Target, an Arc-like DNA binding domain-containing protein from Xenorhabdus: MSRDPQINIRLPQDLKDDVQNMASDNKRSVNAEIVAVLLDAVRKHESVKNGQTIDNETLNPEKSQNIISMLEINEELKNEQIRLMTTQRELLSLNEKLIRQLAELIRISPKKAP

Starting design, an 87-residue minibinder: DMKKLIKEIEELLELIKNAGGGIDGKEEILERLKFINKKFVENDKEASEFMKKNKGVEEDKEFLKEYKEIVKLLKEIQKELKKLINS

This is the structural model for those sequences.
Amino acid sequence: MSRDPQINIRLPQDLKDDVQNMASDNKRSVNAEIVAVLLDAVRKHESVKNGQTIDNETLNPEKSQNIISMLEINEELKNEQIRLMTTQRELLSLNEKLIRQLAELIRISPKKAP
Amino acid sequence: DMKKLIKEIEELLELIKNAGGGIDGKEEILERLKFINKKFVENDKEASEFMKKNKGVEEDKEFLKEYKEIVKLLKEIQKELKKLINS
Repeated sequence: MSRDPQINIRLPQDLKDDVQNMASDNKRSVNAEIVAVLLDAVRKHESVKNGQTIDNETLNPEKSQNIISMLEINEELKNEQIRLMTTQRELLSLNEKLIRQLAELIRISPKKAP
Repeated sequence: DMKKLIKEIEELLELIKNAGGGIDGKEEILERLKFINKKFVENDKEASEFMKKNKGVEEDKEFLKEYKEIVKLLKEIQKELKKLINS
């Protein structure tokens, strides 16, 4: 089941369509796209206090720090996942080379050539 | 799926570390390494799909932890395998 808390929001149709297109362009889910956009907006908010034109009653100020912390953790997790996937792919390529070397060693082994 | 893969990698690592000079041991290591490589290709596809879905922080942490373990074990296998090949 879902591990994250959920927030129910309503979007104007034009914005929903735009977000769906943007998510498709970035090759990720609409949920992932919205989270990424909110992460960027929250980070910009630390520099500019009047960037919120959305109803302030949507987010409690005390909970804003918790949201920022979760978004930072999500970004760090995403970056770490990308690094690990890249590393695994490099290791797979090396594994294929080592497999070929081991197979050659077995093939030319004196005990293997009766 | 990743937990099963981790177990297979751990068993292979132990097999490599305990390998004698015999050809039979090297052949078994080769076959298990080929099997694990096929599983890595499957796992890489699943990992890519998992990242696209962005399922949540708790699931991402568990996935990441298992992925880190696999990367760590792969590095150890490559180190020990290089010793075996050069011996």

The site is a helical stretch of the target, running roughly from L77 to I106. Its surface mixes nonpolar side chains, such as L84, M85, L91, L98 and L102, with polar and charged ones, such as E80, Q88, R89 and N95. Helices 2 and 3 of the binder lie along it.

All structures and binding effects described here are computed predictions, not laboratory measurements. Each variant is made from the working design, meaning the best one so far, and its substitutions are carried forward only if predicted binding improves.

## Variant 1: K75E

Q: Binder K75, on helix 3, rests against target L91. Does K75E tend to improve or spoil predicted binding?

A: It seems to do neither. E75 still touches L91, which suggests that this contact relies on the carbon stem of the side chain more than on its charge.

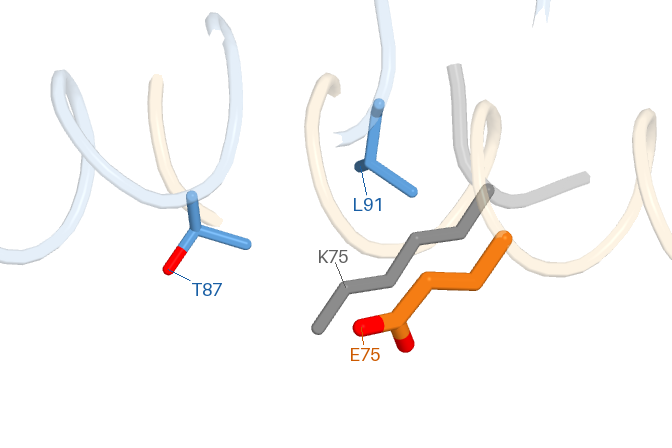
K75E near target T87 and L91, with the old side chain in gray, the new one in orange and target residues in blue. Only one of the repeated predictions is pictured each time, with dashes for its possible hydrogen bonds; the text follows the consensus of the predictions, so the two can differ.

## Variant 2: V57N

Q: Binder V57, on helix 3, only grazes target I73, N74 and L77. Is the V57N variant modelled as tighter or looser than the working design?

A: Neither; predicted affinity is about the same. N57 makes no lasting contact, and binder L64 loses touch with target L84. The valine's glancing contacts apparently contribute little in this design.

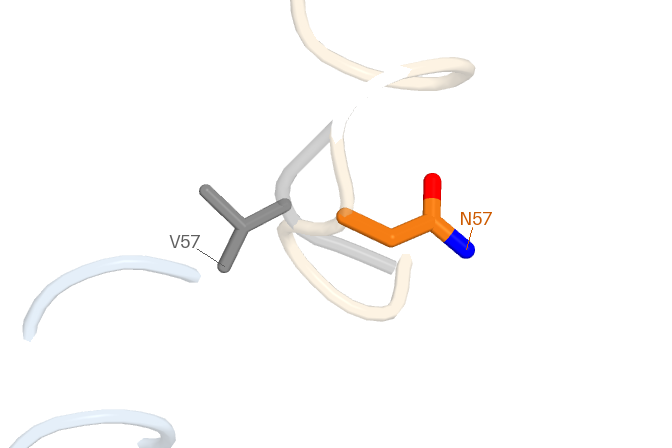
V57N, with the old binder overlaid on the new pose and no target residue near enough to draw.

## Variant 3: Y67F

Q: Binder Y67, on helix 3, lies against target L84, M85 and Q88 and hydrogen-bonds to Q88. Is computed binding lower or higher after Y67F?

A: It is essentially the same. F67 keeps the same neighbours but lacks the hydroxyl and its hydrogen bond, so the ring probably does most of the work.

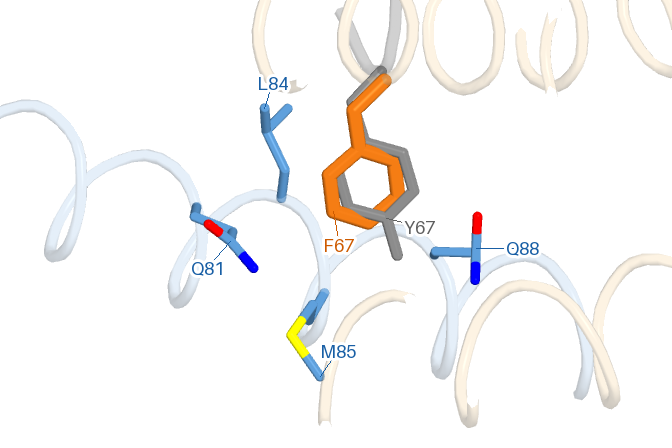
Y67F among target Q81, L84, M85 and Q88.

## Variant 4: L30F

Q: Binder L30, on helix 2, nestles among target I99, L102, A103 and I106. True or false: L30F changes predicted binding very little.

A: False; predicted binding deteriorates. F30 meets the same residues, while elsewhere binder I23 and V57 pick up target S109 and M70, and binder L64 loses target L84. The larger, rigid ring may fit this patch less well and shift how the helices sit.

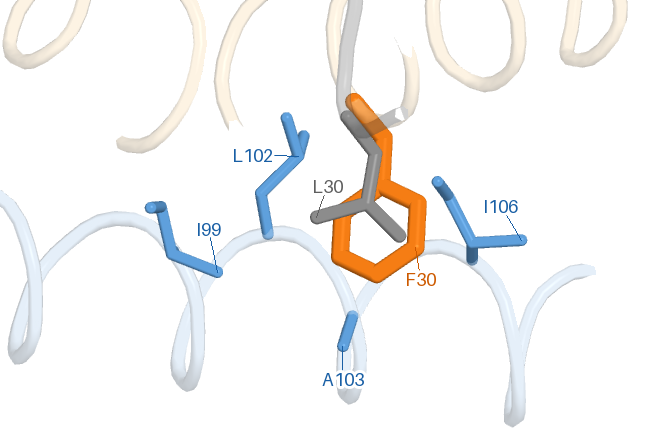
L30F beside target I99, L102, A103 and I106.

## Variant 5: Q78N

Q: Binder Q78, on helix 3, touches target L91, L94 and L98, with hydrogen bonds to N95 and the backbone of L91. Will Q78N let the binder engage more strongly?

A: Yes, more strongly in the prediction, and Q78N joins the working design. N78 keeps the backbone bond and sits against target L94, N95 and L98, though here without the bond to N95. Binder L74 gains target L92 and binder V57 gains target M70, while binder Y67 loses its bond to target Q88. The shorter amide may let the helices settle closer together.

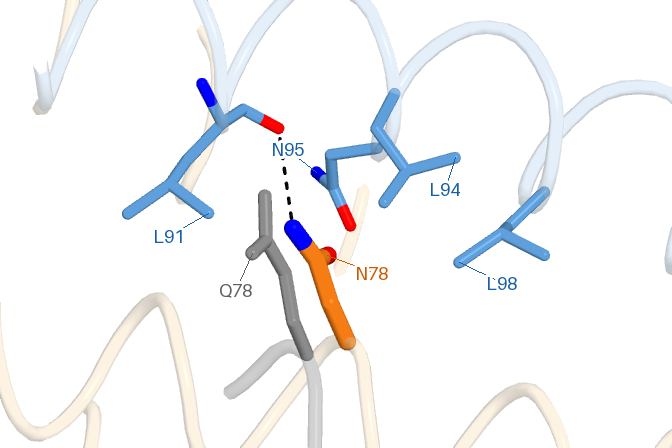
Q78N with target L91, L94, N95 and L98.

## Variant 6: F63L

Q: Binder F63, on helix 3, just brushes target Q81. Is F63L expected to improve or spoil binding?

A: It is expected to spoil it. L63 also brushes Q81, but binder N37, F40 and N78 lose their hydrogen bonds to target N95, Q88 and L91, respectively. The local contact does not explain this; the ring may help hold the binder's own helices in place.

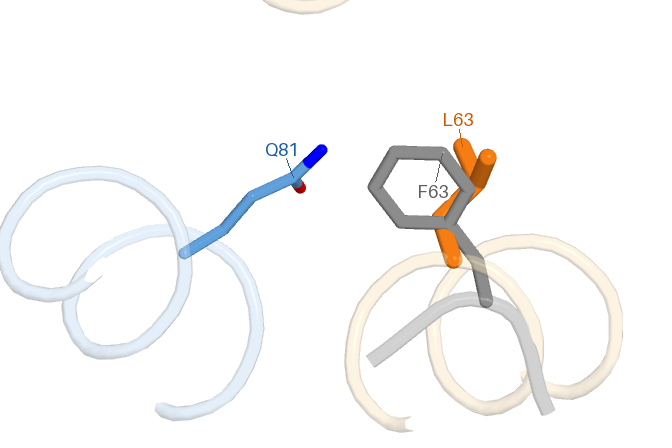
F63L next to target Q81.

## Variant 7: L74F

Q: Binder L74, on helix 3, leans on target L91 and L92. Is the L74F variant a tighter or a looser binder than the working design?

A: Neither; computed affinity roughly matches. F74 touches target L91 and N95, and binder N78 loses its bond to L91 and its contact with N95. New contacts, including a salt bridge from binder E27 to target K112, may offset those losses.

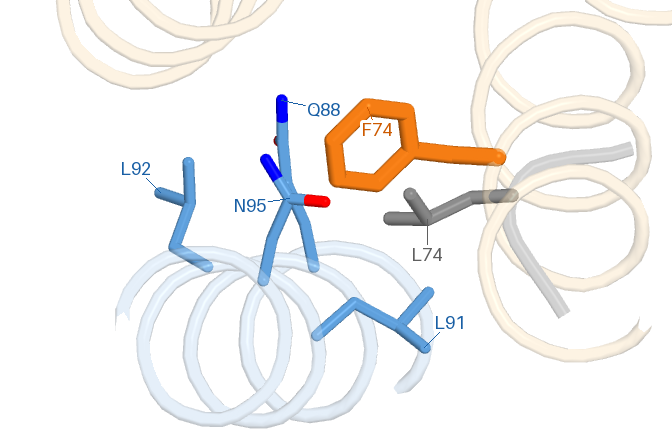
L74F among target Q88, L91, L92 and N95.

## Variant 8: E27Q

Q: Binder E27, on helix 2, lies against target I106. True or false: E27Q makes little difference to modelled binding.

A: True. Q27 only skims I106, and the backbone of binder F40 loses a hydrogen bond to target Q88. The negative charge at position 27 appears dispensable.

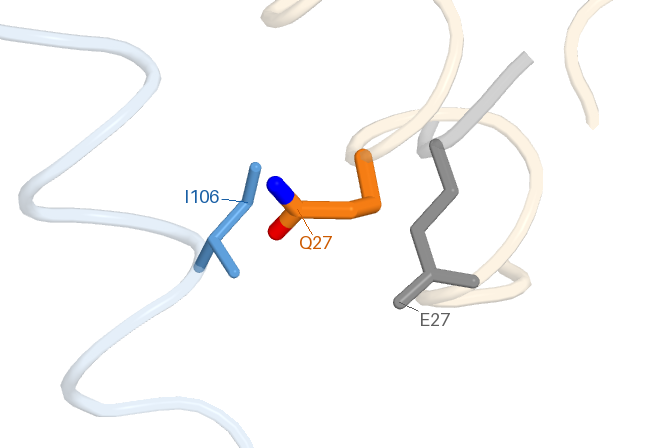
E27Q beside target I106.

## Variant 9: K68R

Q: Binder K68, on helix 3, touches target E80 and L84 and forms a salt bridge with E80. Will K68R strengthen predicted binding?

A: No, it stays about as strong. R68 keeps the salt bridge and the contact with L84, so either long, positive side chain seems to serve.

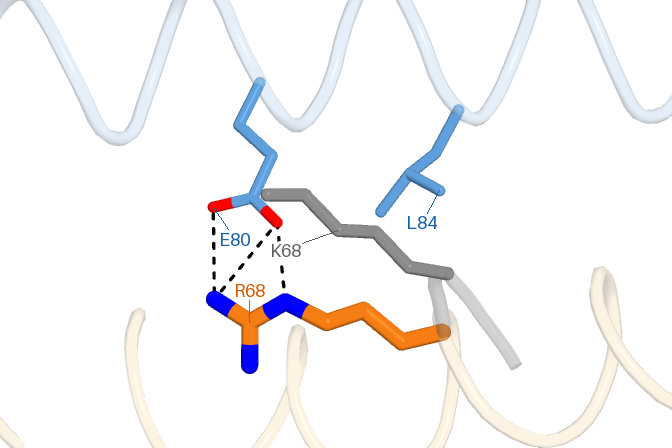
K68R with target E80 and L84.

## Variant 10: V71A

Q: Binder V71, on helix 3, contacts target L84 and T87. Does V71A tend to help or harm computed binding?

A: It seems to do neither. A71 gives up those contacts and only grazes target Q88 and L91, while binder N78 gains a hydrogen bond to target N95. Either the valine contributes little or nearby adjustments make up for it.

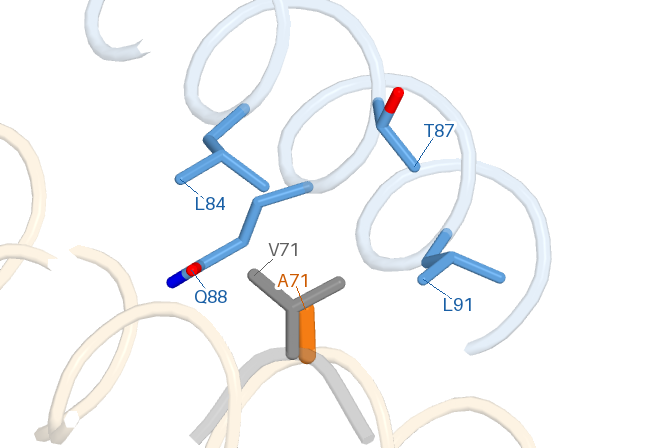
V71A near target L84, T87, Q88 and L91.

## Variant 11: V57D/I77L

Q: On helix 3, binder V57 now rests on target M70 and I73, while binder I77 scarcely reaches target N95. Is V57D/I77L predicted to bind more tightly or more loosely?

A: More loosely. D57 has no stable contact, L77 remains marginal, and binder K61 loses its contact with target L77. Since V57N is tolerated in the starting design, a charge beside this nonpolar patch may cost more than losing the valine does, but I77L could also be responsible.

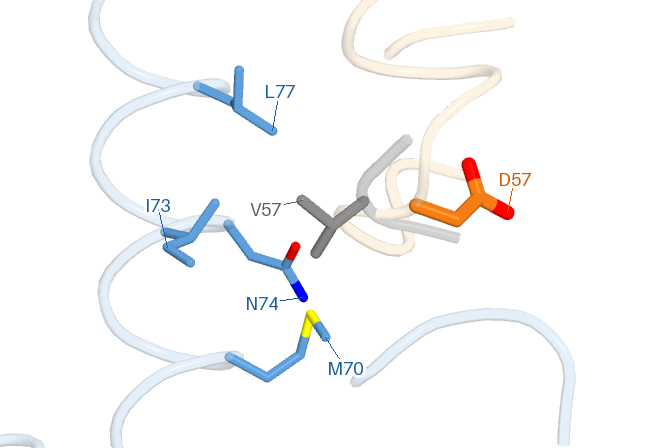
V57D with target M70, I73, N74 and L77.

## Variant 12: G56S

Q: Binder G56, in the loop before helix 3, has only a faint contact with target S2. Is predicted binding lower or higher after G56S?

A: Higher, and G56S is carried forward alongside Q78N. S56 makes no consistent target contact itself, but binder N43 and Y67 gain hydrogen bonds to target Q88, and binder D60 meets target L77. Serine is less flexible than glycine and may steady the loop that positions the two helices.

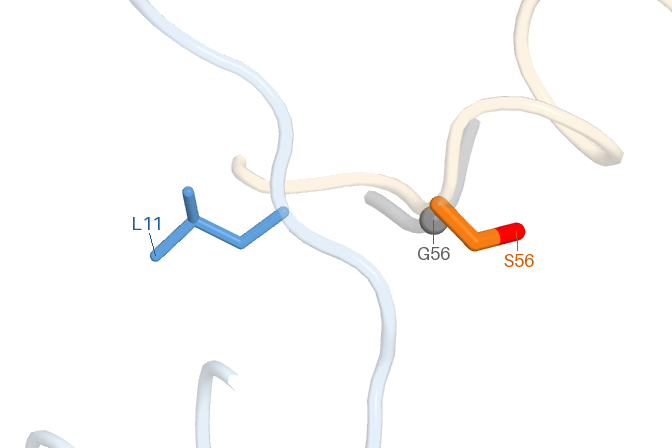
G56S near target L11, with the old binder overlaid on the new pose.

## Variant 13: L81N

Q: Binder L81, on helix 3, presses against target L98. True or false: L81N leaves computed binding nearly unchanged.

A: False; computed binding deteriorates sharply. N81 still touches L98, but binder N78 loses its hydrogen bond to target N95. The likely cost is burying a polar amide on a greasy surface that offers it no bonding partner.

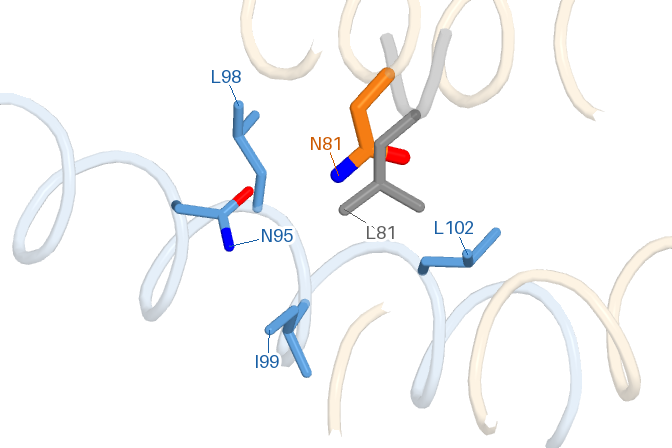
L81N among target N95, L98, I99 and L102.

## Variant 14: K55E/K68E

Q: Binder K55, in the loop, has no regular target contact, while binder K68 pairs with target E80 and touches L84. Will K55E/K68E let the binder engage more strongly?

A: No, less strongly, according to the prediction. E55 stays clear of the target, and E68 still touches L84 but puts a negative charge beside E80. Binder A47 and D60 lose contacts, and Y67 loses its bond to target Q88. Repulsion at position 68 is plausible and fits the tolerance of arginine there, though neither substitution is tested alone.

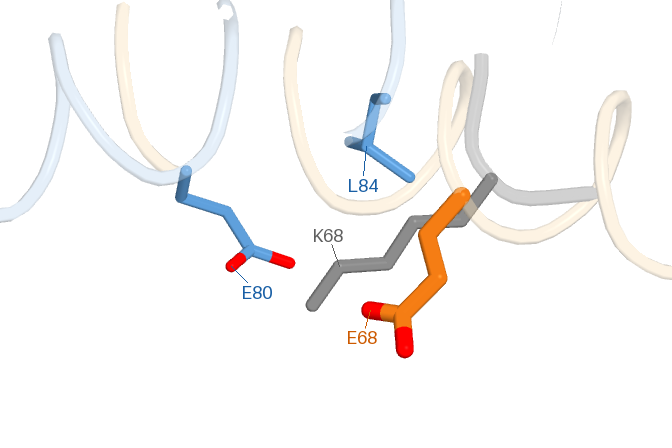
K68E beside target E80 and L84.

## Variant 15: N37K/M51L

Q: On helix 2, binder N37 touches target L92 and hydrogen-bonds to N95, while binder M51 lies on target Q81 and I82. Does N37K/M51L tend to improve or spoil modelled binding?

A: It improves it, and both substitutions enter the working design. K37 trades the old contacts for a salt bridge with target E96, and L51 keeps the methionine's partners. The new charge pair is a plausible source of the gain, but its effect cannot be separated from the leucine's.

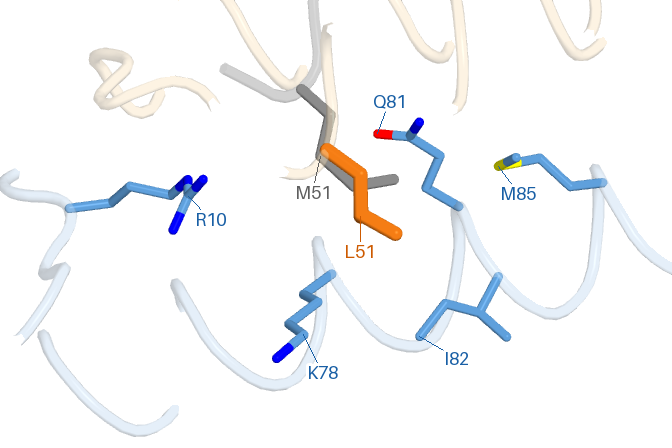
M51L with target R10, K78, Q81, I82 and M85.

## Variant 16: N54D

Q: Binder N54, in the loop, makes no lasting contact with the target. Is the N54D variant tighter or looser than the working design?

A: Neither; predicted affinity is about level. D54 forms a salt bridge with target R3, and the backbone of binder K55 also bonds to R3. These contacts lie outside the main site, where competition from water may cancel their benefit.

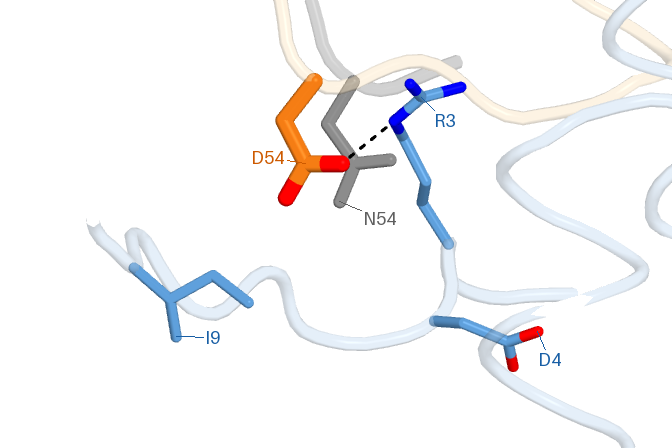
N54D near target R3, D4 and I9.

## Variant 17: F40V/L74F

Q: Binder F40, on helix 2, rests on target L92, and binder L74, on helix 3, touches target L91, L92 and N95. Is computed binding lower or higher after F40V/L74F?

A: Far lower. The binder can no longer be placed reliably on the target, so its new contacts are unknown. L74F alone is tolerated in an earlier working design, which suggests that the trouble lies in shrinking F40 or in combining the two substitutions.

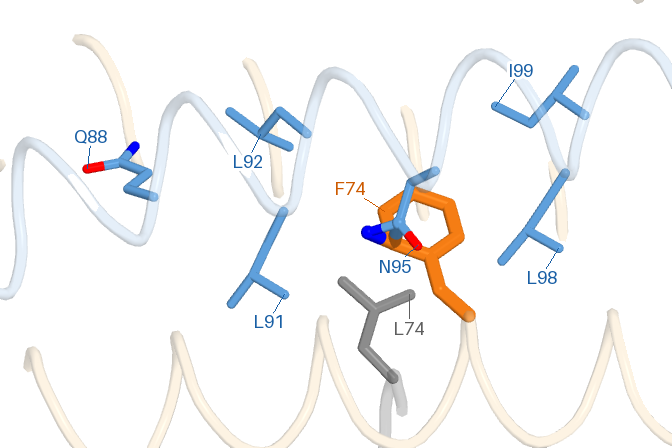
L74F with target Q88, L91, L92, N95, L98 and I99.

## What the target wants

The best design carries N37K/M51L/G56S/Q78N. It is predicted to bind far better than the starting design, and its interface is modelled with confidence.

Final design: DMKKLIKEIEELLELIKNAGGGIDGKEEILERLKFIKKKFVENDKEASEFLKKNKSVEEDKEFLKEYKEIVKLLKEINKELKKLINS

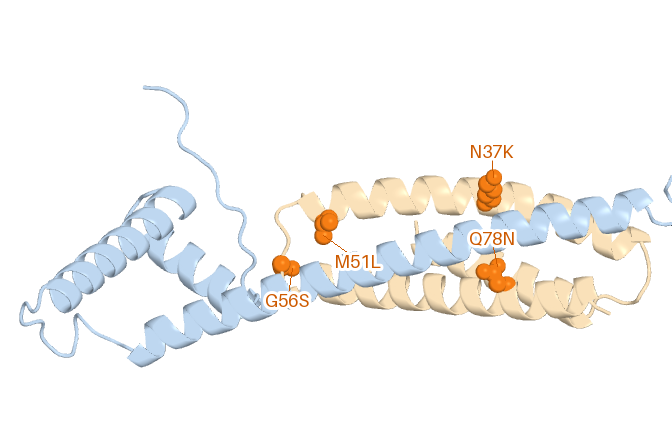
The final complex, with the target in pale blue, the binder in pale orange and side chains that differ from the start as orange spheres.

The predictions favor a long nonpolar seam between two binder helices and the target. Binder L30 covers target L102, A103 and I106, binder L81 and I85 meet target L98, and binder F40 and L74 share target L92. An aromatic ring at binder position 67 lies over target L84 and M85, with or without a hydroxyl.

Along that seam, they favor a short amide at binder position 78, bonded to the backbone of target L91, and a positive side chain at 68, facing target E80. Lysine at 37, facing target E96, is favored in combination with leucine at 51. Serine at 56 and phenylalanine at 63 appear to help indirectly, while positions 27, 54, 71 and 75 tolerate the substitutions tried.

The predictions argue most strongly against a polar amide at 81 and the F40V/L74F pair. They also disfavor a bulky ring at 30, leucine at 63, and the pairs V57D/I77L and K55E/K68E, which bring negative charge toward a nonpolar patch and toward target E80, respectively.